How does a small helical protein hold on to a surface that mixes negative charge with oily side chains? Nonpolar groups gain by being covered, while acidic groups pay for losing water unless they receive a partner in return. That is the problem posed by this site on acyl carrier protein from Pseudomonas. All structures and binding effects described here come from computation, and none is an experimental finding.

The target sequence: MDNEALRNKLNVMIAEQLGISEQEVSRGYGGYGHTLENLGADEYDIISLLMALSGEFGISISDEDAQTLDTPKAIYEYILKQTKG

The starting design, a 74-residue minibinder: PERLEENRRAARRLLEEVEGAPEEVRELARGVSEHALRKSRRHPEWYAEDFEENLREVLRWARRYRAAKAAAAQ

The two are predicted to dock like this:
């Protein structure tokens, strides 16, 4: 899976989990503190998203790493590292 | 309709399992259960085969997530 396909898949999953548009998710890659919480996620949305990502990409997310995955950009970079690396 | 009843029973069993736990754990279990029941209609693949086992894993992860977040916020 190339990086663009990964990013698109991730955007769809985040959009569905948070109930927002993919355009809104895409703004979260701007690195301006567009946290999942600022996009409207509550604690359960975040946990559910991380579990869905773990299952979809076959990765294990540690408790410490989970605390760093607070933006779509952070999640994208993490999954890229875990699946390519 | 049968799956919905099964999911409700699984949530009830989880709440019974944590009855002896501190209130913060019981509140978390209720929140996780309500959220999971609401989401299971929209994301059946996430709960496709074993809603109950996934529910328990979400609770375990939620407890660790809250603890790690609280430690980081000190």
């Amino acid at each position: 899976m190339d990086n663009e396909a990964l990013r698109n898949k991730l955007n769809v999953m985040i959009a569905e989990q948070l109930g927002i548009s993919e355009q809104e998710v895409s703004r979260g890659y701007g690195g301006y503190g567009h946290t999942l919480e600022n996009l409207g996620a509550d604690e359960y949305d975040i946990i559910s998203l991380l579990m869905a990502l773990s299952g979809e990409f076959g990765i294990s997310i540690s408790d410490e790493d989970a605390q760093t995955l607070d933006t779509p950009k952070a999640i994208y970079e993490y999954i890229l590292k875990q699946t390519k690396g | 309709p049968e799956r919905l009843e099964e999911n409700r029973r699984a949530a009830r069993r989880l709440l019974e399992e944590v009855e002896g736990a501190p209130e913060e754990v019981r509140e978390l279990a209720r929140g996780v259960s309500e959220h999971a029941l609401r989401k299971s209609r929209r994301h059946p693949e996430w709960y496709a085969e074993d809603f109950e086992e996934n529910l328990r894993e979400v609770l375990r992860w939620a407890r660790r997530y809250r603890a790690a977040k609280a430690a980081a916020a000190q």

The binder meets the target mainly through its second and third helices. Every change is made in the binder, and each candidate is compared with the parent sequence, the best design up to that point.

Q: What happens when L28E and R42E are made in helix 2 of the starting design?

A: Predicted affinity falls. In the parent sequence, L28 rests against target Y44, and R42 grazes target E16 and G19. The candidate yields no trustworthy pose, so its contacts are unknown. Adding negative charge beside an acidic surface is a plausible cost, as is losing the leucine.

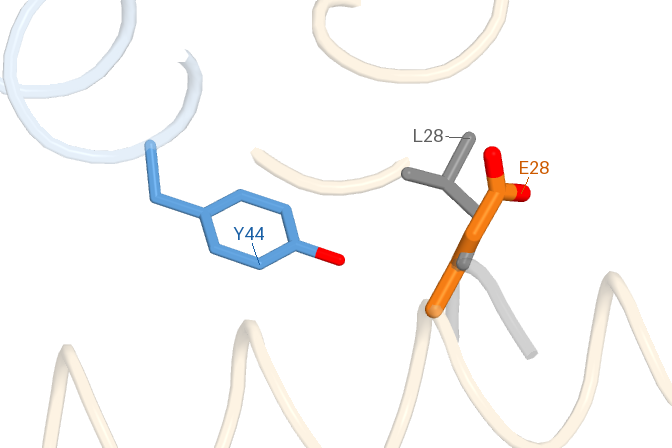
Close-up of L28E with target Y44, showing the old side chain in gray, the new one in orange and target residues in blue. Throughout, dashed lines are the polar contacts of just the one model drawn; the discussion ignores those that don't recur across predictions.

Q: How does L28V fare together with E57W?

A: The pair is disfavored by the calculation. Valine shortens the side chain that meets target Y44, while tryptophan puts a bulky ring in helix 3 where E57 lies against target M51. The model cannot place this candidate reliably, and either change could be responsible.

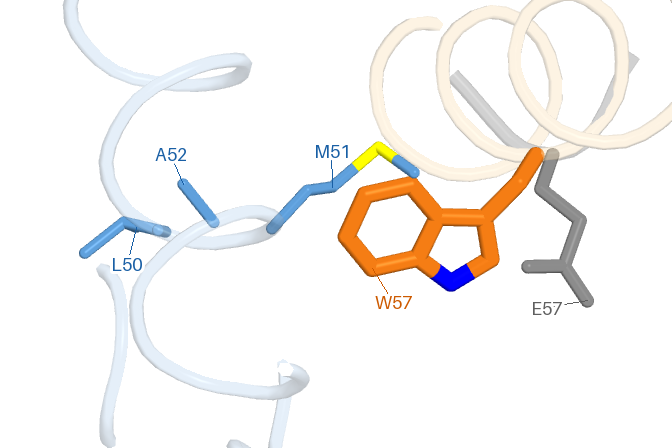
E57W, laid onto the earlier design's pose, with target L50, M51 and A52.

Q: What do E27M and K69S do?

A: Predicted binding is weaker, with no dependable pose. Binder E27 only brushes target Y44, and binder K69 is similarly peripheral to target E37 and Q67. Such faint contacts do not explain the result.

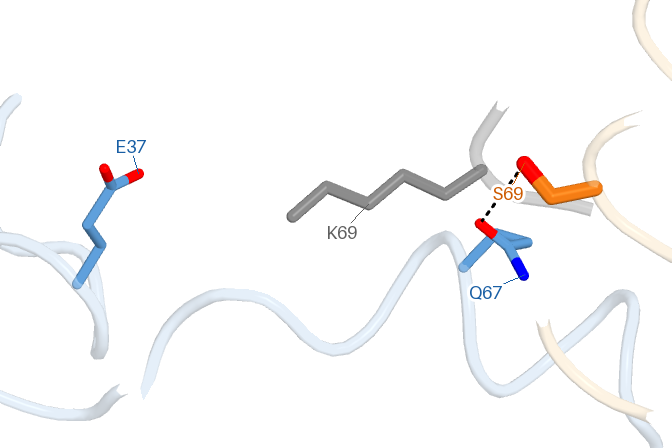
K69S with target E37 and Q67.

Q: What comes of E57Y and Y65W, both in helix 3?

A: Predicted affinity is lower. Besides the contact of E57 with target M51, the parent sequence has Y65 nestled among target E43, I47, A66 and Q67. A larger ring may not fit that space, though the candidate's pose is too uncertain to tell.

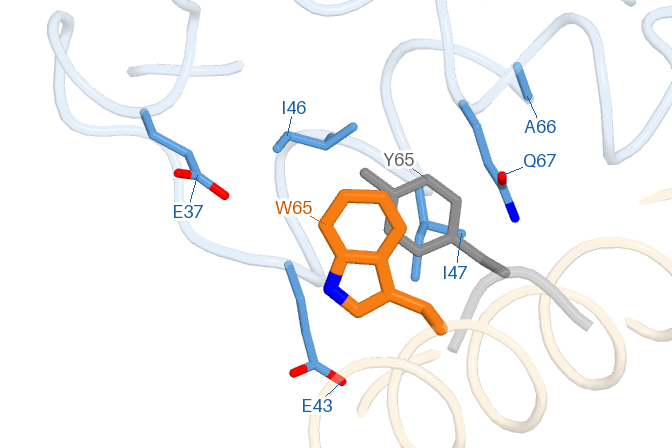
Y65W with target E37, E43, I46, I47, A66 and Q67.

Q: How does the binder respond to H35N in helix 2 and W46R in the following loop?

A: This pair is predicted to boost binding. N35 keeps the histidine's contact with target Y44 and hydrogen bond to target D45, and also bonds to target D42. W46 has no steady partner, whereas R46 forms a salt bridge with target E16. Binder R38 also pairs with target D42. Better matching of the acidic groups probably helps, and both changes enter the parent sequence.

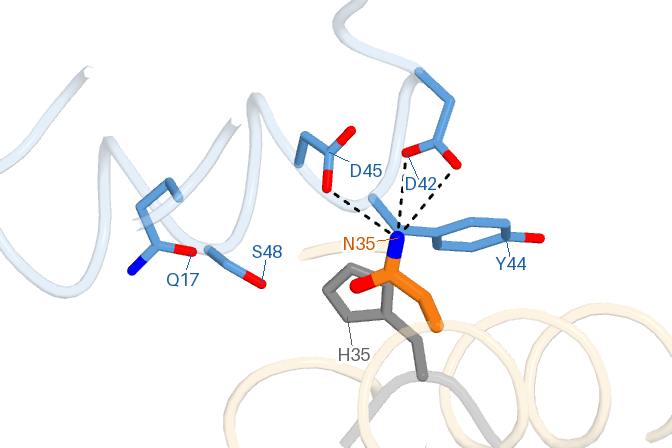
H35N with target Q17, D42, Y44, D45 and S48.

Q: What is the effect of R64K with R66N?

A: Predicted affinity falls, and the pose becomes unreliable. In the parent sequence, R64 forms a salt bridge with target D63, while R66 forms one with target E43 and hydrogen-bonds to target Y44. Lysine keeps the charge with a different geometry, and asparagine gives up both charge and reach. Their effects cannot be separated here.

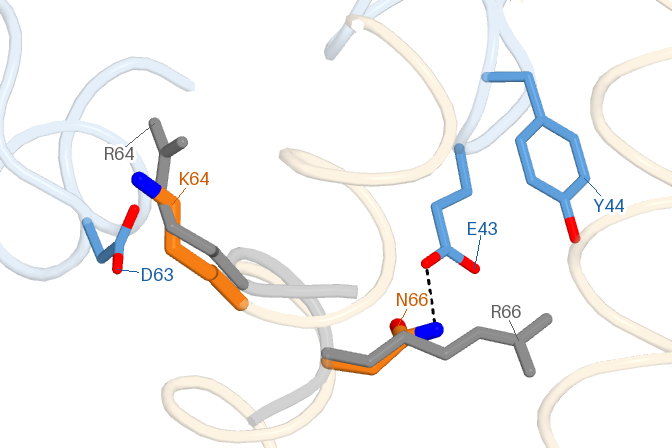
R66N and R64K with target E43, Y44 and D63.

Q: And R66Q with K69T?

A: The calculation disfavors them, again without a credible pose. Glutamine cannot reproduce the salt bridge from R66 to target E43, and threonine replaces a lysine that only skims target Q67. Removing positive charge at both positions may reduce attraction to this acidic face.

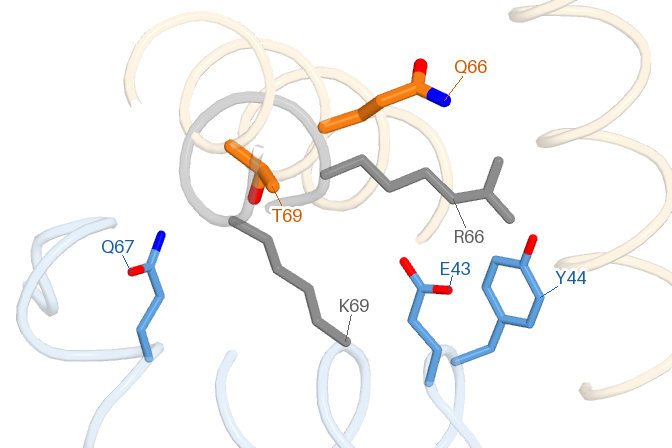
R66Q and K69T with target E43, Y44 and Q67.

Q: What follows from V58T and A72R in helix 3?

A: Predicted affinity rises. T58 lies against target M51 as valine does, and R72 reaches target Q67, where alanine makes no lasting contact. The backbone of binder Y65 gains a hydrogen bond to target Q67, and binder K69 gains a salt bridge with target E43. The end of the helix seems better seated, and both changes are carried forward.

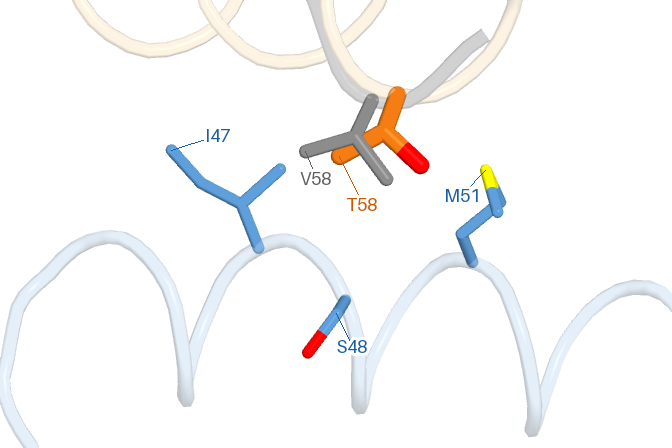
V58T with target I47, S48 and M51.

Q: What about P1E, at the N-terminus, with R42K?

A: They are predicted to diminish binding. Position 1 stays off the target either way. R42 hydrogen-bonds to the backbone of target E16, but K42 merely grazes target G19. Other contacts rearrange, and binder K69 loses its bridge to target E43. The loss may reflect arginine's greater reach and hydrogen-bonding capacity.

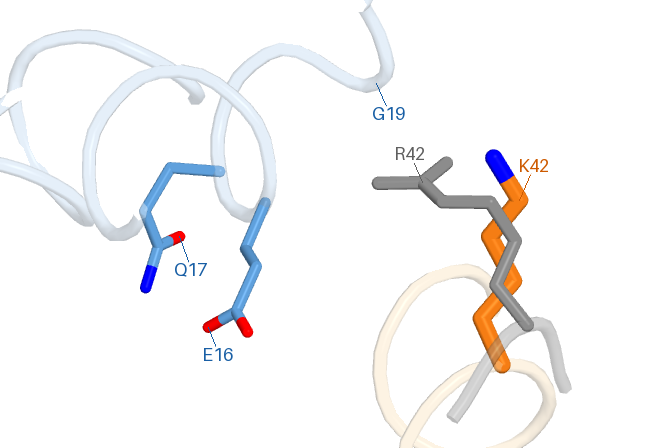
R42K with target E16, Q17 and G19.

Q: How do E49G, in the loop, and N54Y, in helix 3, compare with the parent sequence?

A: Predicted affinity is much higher. N54 hardly reaches target M51, whereas Y54 presses against it, and a flat ring suits methionine's flexible, nonpolar side chain. Position 49 has no steady contact before or after, but glycine removes a negative charge and may ease the turn. Binder Y65 also gains contact with target L50. The credit belongs to the pair, and both stay.

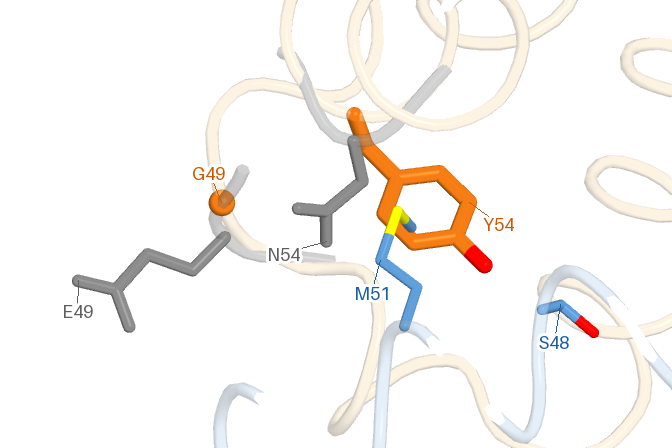
N54Y and E49G with target S48 and M51.

Q: What results from R46M and R66E?

A: Predicted affinity is essentially unchanged. M46 touches target E16 without a salt bridge, and E66 puts a negative charge near target E43, replacing the arginine's bridge there and its bond to target Y44. Binder N35 regains a hydrogen bond to target D42. The contacts do not explain this tolerance, but it suggests that neither arginine is indispensable here. The parent sequence is retained.

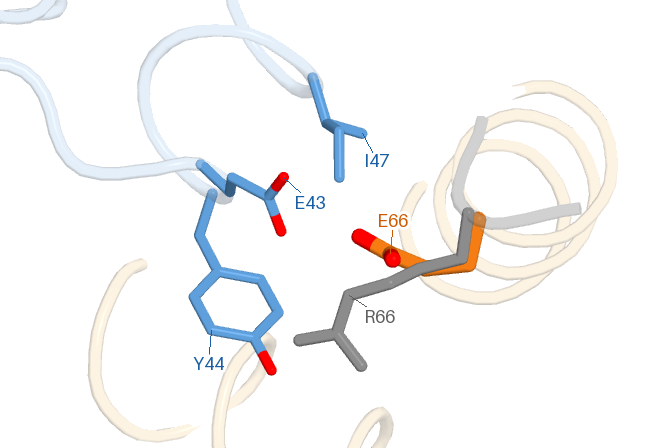
R66E with target E43, Y44 and I47.

Q: Where do A62M and K69P lead?

A: Predicted binding is far weaker. A62 sits against target I47, and methionine extends that contact to target E43 and Y44. However, P69 loses the salt bridge to target E43, and binder Y65 also parts from that residue. Proline may distort the helix, or methionine may crowd the interface.

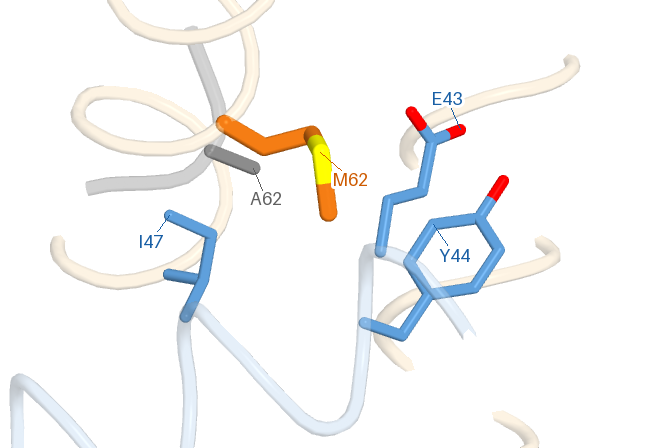
A62M with target E43, Y44 and I47.

Q: How are Y65R and K69A received?

A: Predicted affinity falls sharply. Y65 lies among target E43, I46, I47, L50, A66 and Q67, and of these R65 retains only I47. A69 gives up the bridge to target E43. Although the target is acidic, this partly nonpolar recess appears to suit a ring better than a charged chain.

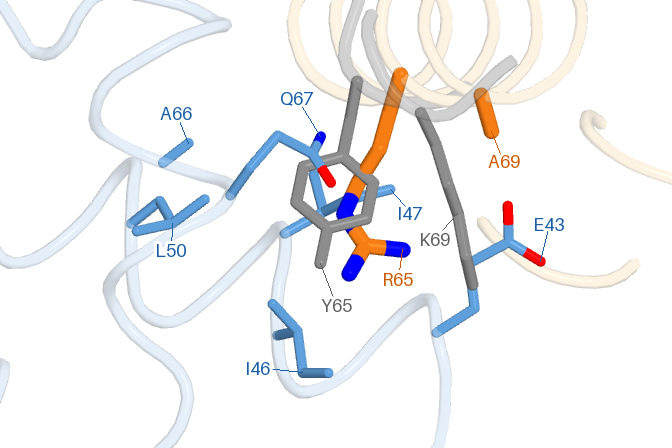
Y65R and K69A with target E43, I46, I47, L50, A66 and Q67.

Q: What does R64K do alongside K69H?

A: The candidate is strongly disfavored by the calculation. K64 still touches target D63 but forms no salt bridge, and H69 rests on target Q67 without bridging to target E43. Binder Y65 loses its hold on target Q67 too. These charge pairs may help steady the helix, and keeping a positive charge does not guarantee keeping a bridge.

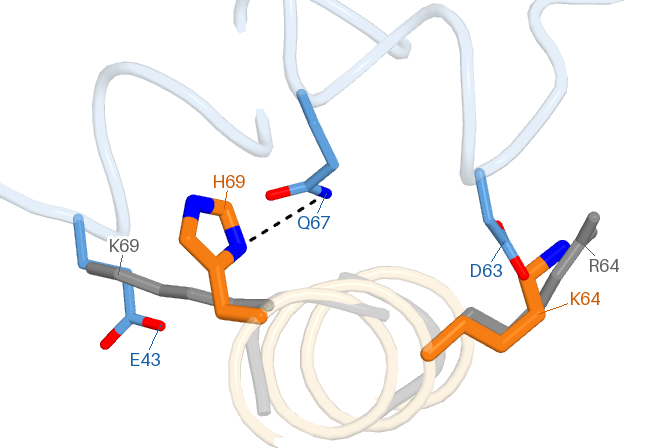
R64K and K69H with target E43, D63 and Q67.

Q: What happens with Y54W and E57R?

A: Predicted affinity is much lower. Both positions still touch target M51, so the direct contacts say little. Elsewhere, binder W61 leaves target S54 and meets target I61, binder A62 leaves target I47, and binder Y65 leaves target L50. The larger side chains may alter how helix 3 sits.

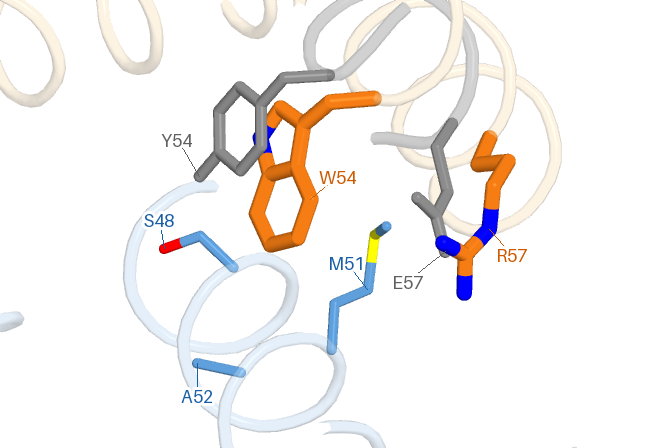
Y54W and E57R with target S48, M51 and A52.

Q: How does V32M fare with T58V, which restores the original valine?

A: Predicted binding is stronger. M32 keeps the contact with target Y44 and extends to target I47, while V58 touches target S48 as well as M51. Binder E27 gains a hydrogen bond to target Y44, though binder L28 loses touch with it. Fuller nonpolar coverage is a likely reason, and both changes join the parent sequence. The earlier gain with V58T may therefore owe more to A72R.

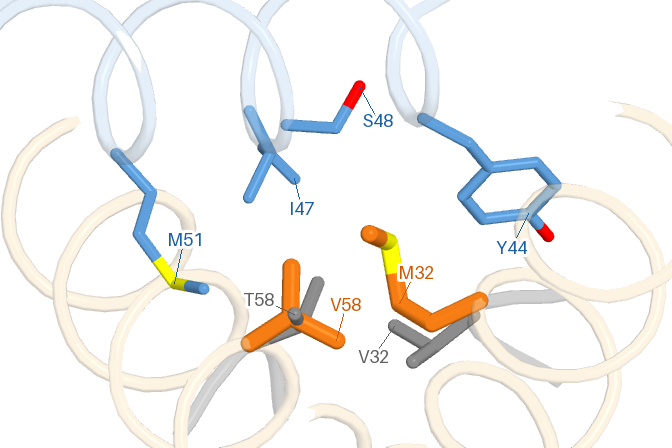
T58V and V32M with target Y44, I47, S48 and M51.

Q: What is the result of W61F with R64Y?

A: They are predicted to diminish binding greatly. W61 spans target L50, M51 and S54, while the smaller F61 trades S54 for target I47. Y64 scarcely meets target D63 and cannot form the arginine's salt bridge. Either the smaller ring or the lost charge could account for the drop.

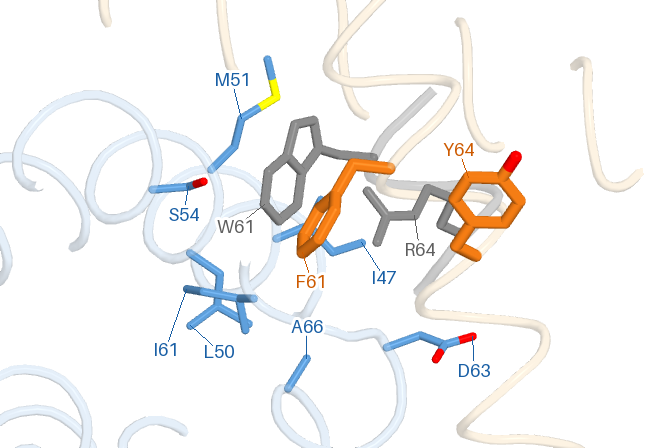
W61F and R64Y with target I47, L50, M51, S54, I61, D63 and A66.

Q: What do G31M and Y65S bring?

A: Predicted affinity falls steeply, and the pose shifts. Position 31 exchanges a faint contact with target Y44 for one with target E43. S65 keeps only a trace of contact with target Q67, leaving the tyrosine's recess unfilled. Binder M32 loses target I47, and binder N35 loses its bond to target D45. The ring plausibly anchors the whole arrangement, though M31 may contribute to the shift.

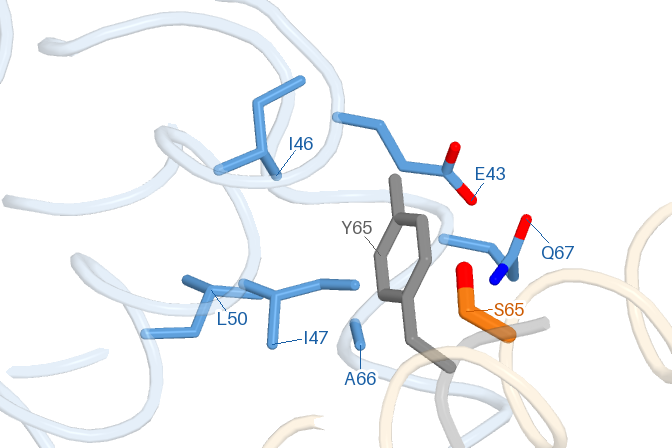
Y65S with target E43, I46, I47, L50, A66 and Q67.

The best design overall is the candidate made with V32M and T58V. It differs from the start by V32M, H35N, W46R, E49G, N54Y and A72R, has a well-defined modelled interface, and is predicted to bind far more strongly.

Its sequence: PERLEENRRAARRLLEEVEGAPEEVRELARGMSENALRKSRRHPERYAGDFEEYLREVLRWARRYRAAKAARAQ

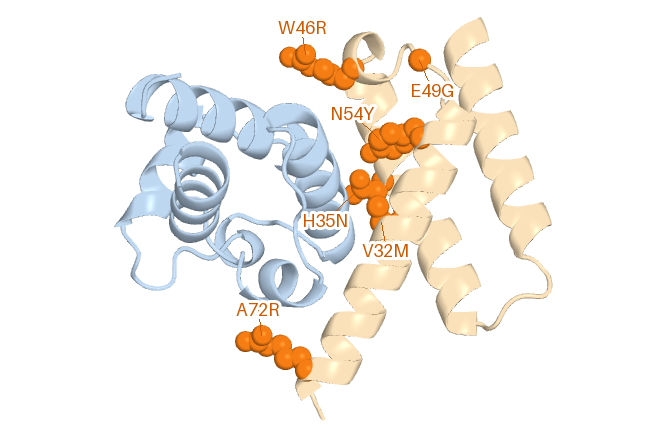
The whole final complex, with the target in pale blue, the binder in pale orange and side chains that differ from the start as orange spheres.

The predictions favor a binder that covers the target's Y44, I47, L50 and M51 with well-fitted nonpolar side chains. On the binder, that means tyrosine at 65, tryptophan at 61, tyrosine at 54, methionine at 32, and compact valine and alanine at 58 and 62.

Around this core, they favor partners for the target's acidic groups. Binder N35 and K39 meet target D45, binder R42 and R46 meet target E16, binder R64 meets target D63, and binder K69 meets target E43. Binder R72 extends the interface along target Q67. The arginines at 46 and 66 appear more negotiable than their salt bridges suggest.

The calculation disfavors every candidate that replaces binder Y65, R42, R64 or K69, or puts a larger side chain at 57. Extra bulk beyond the fitted residues and proline in helix 3 are also best avoided. Because all changes come in pairs, these preferences for individual positions remain inferences.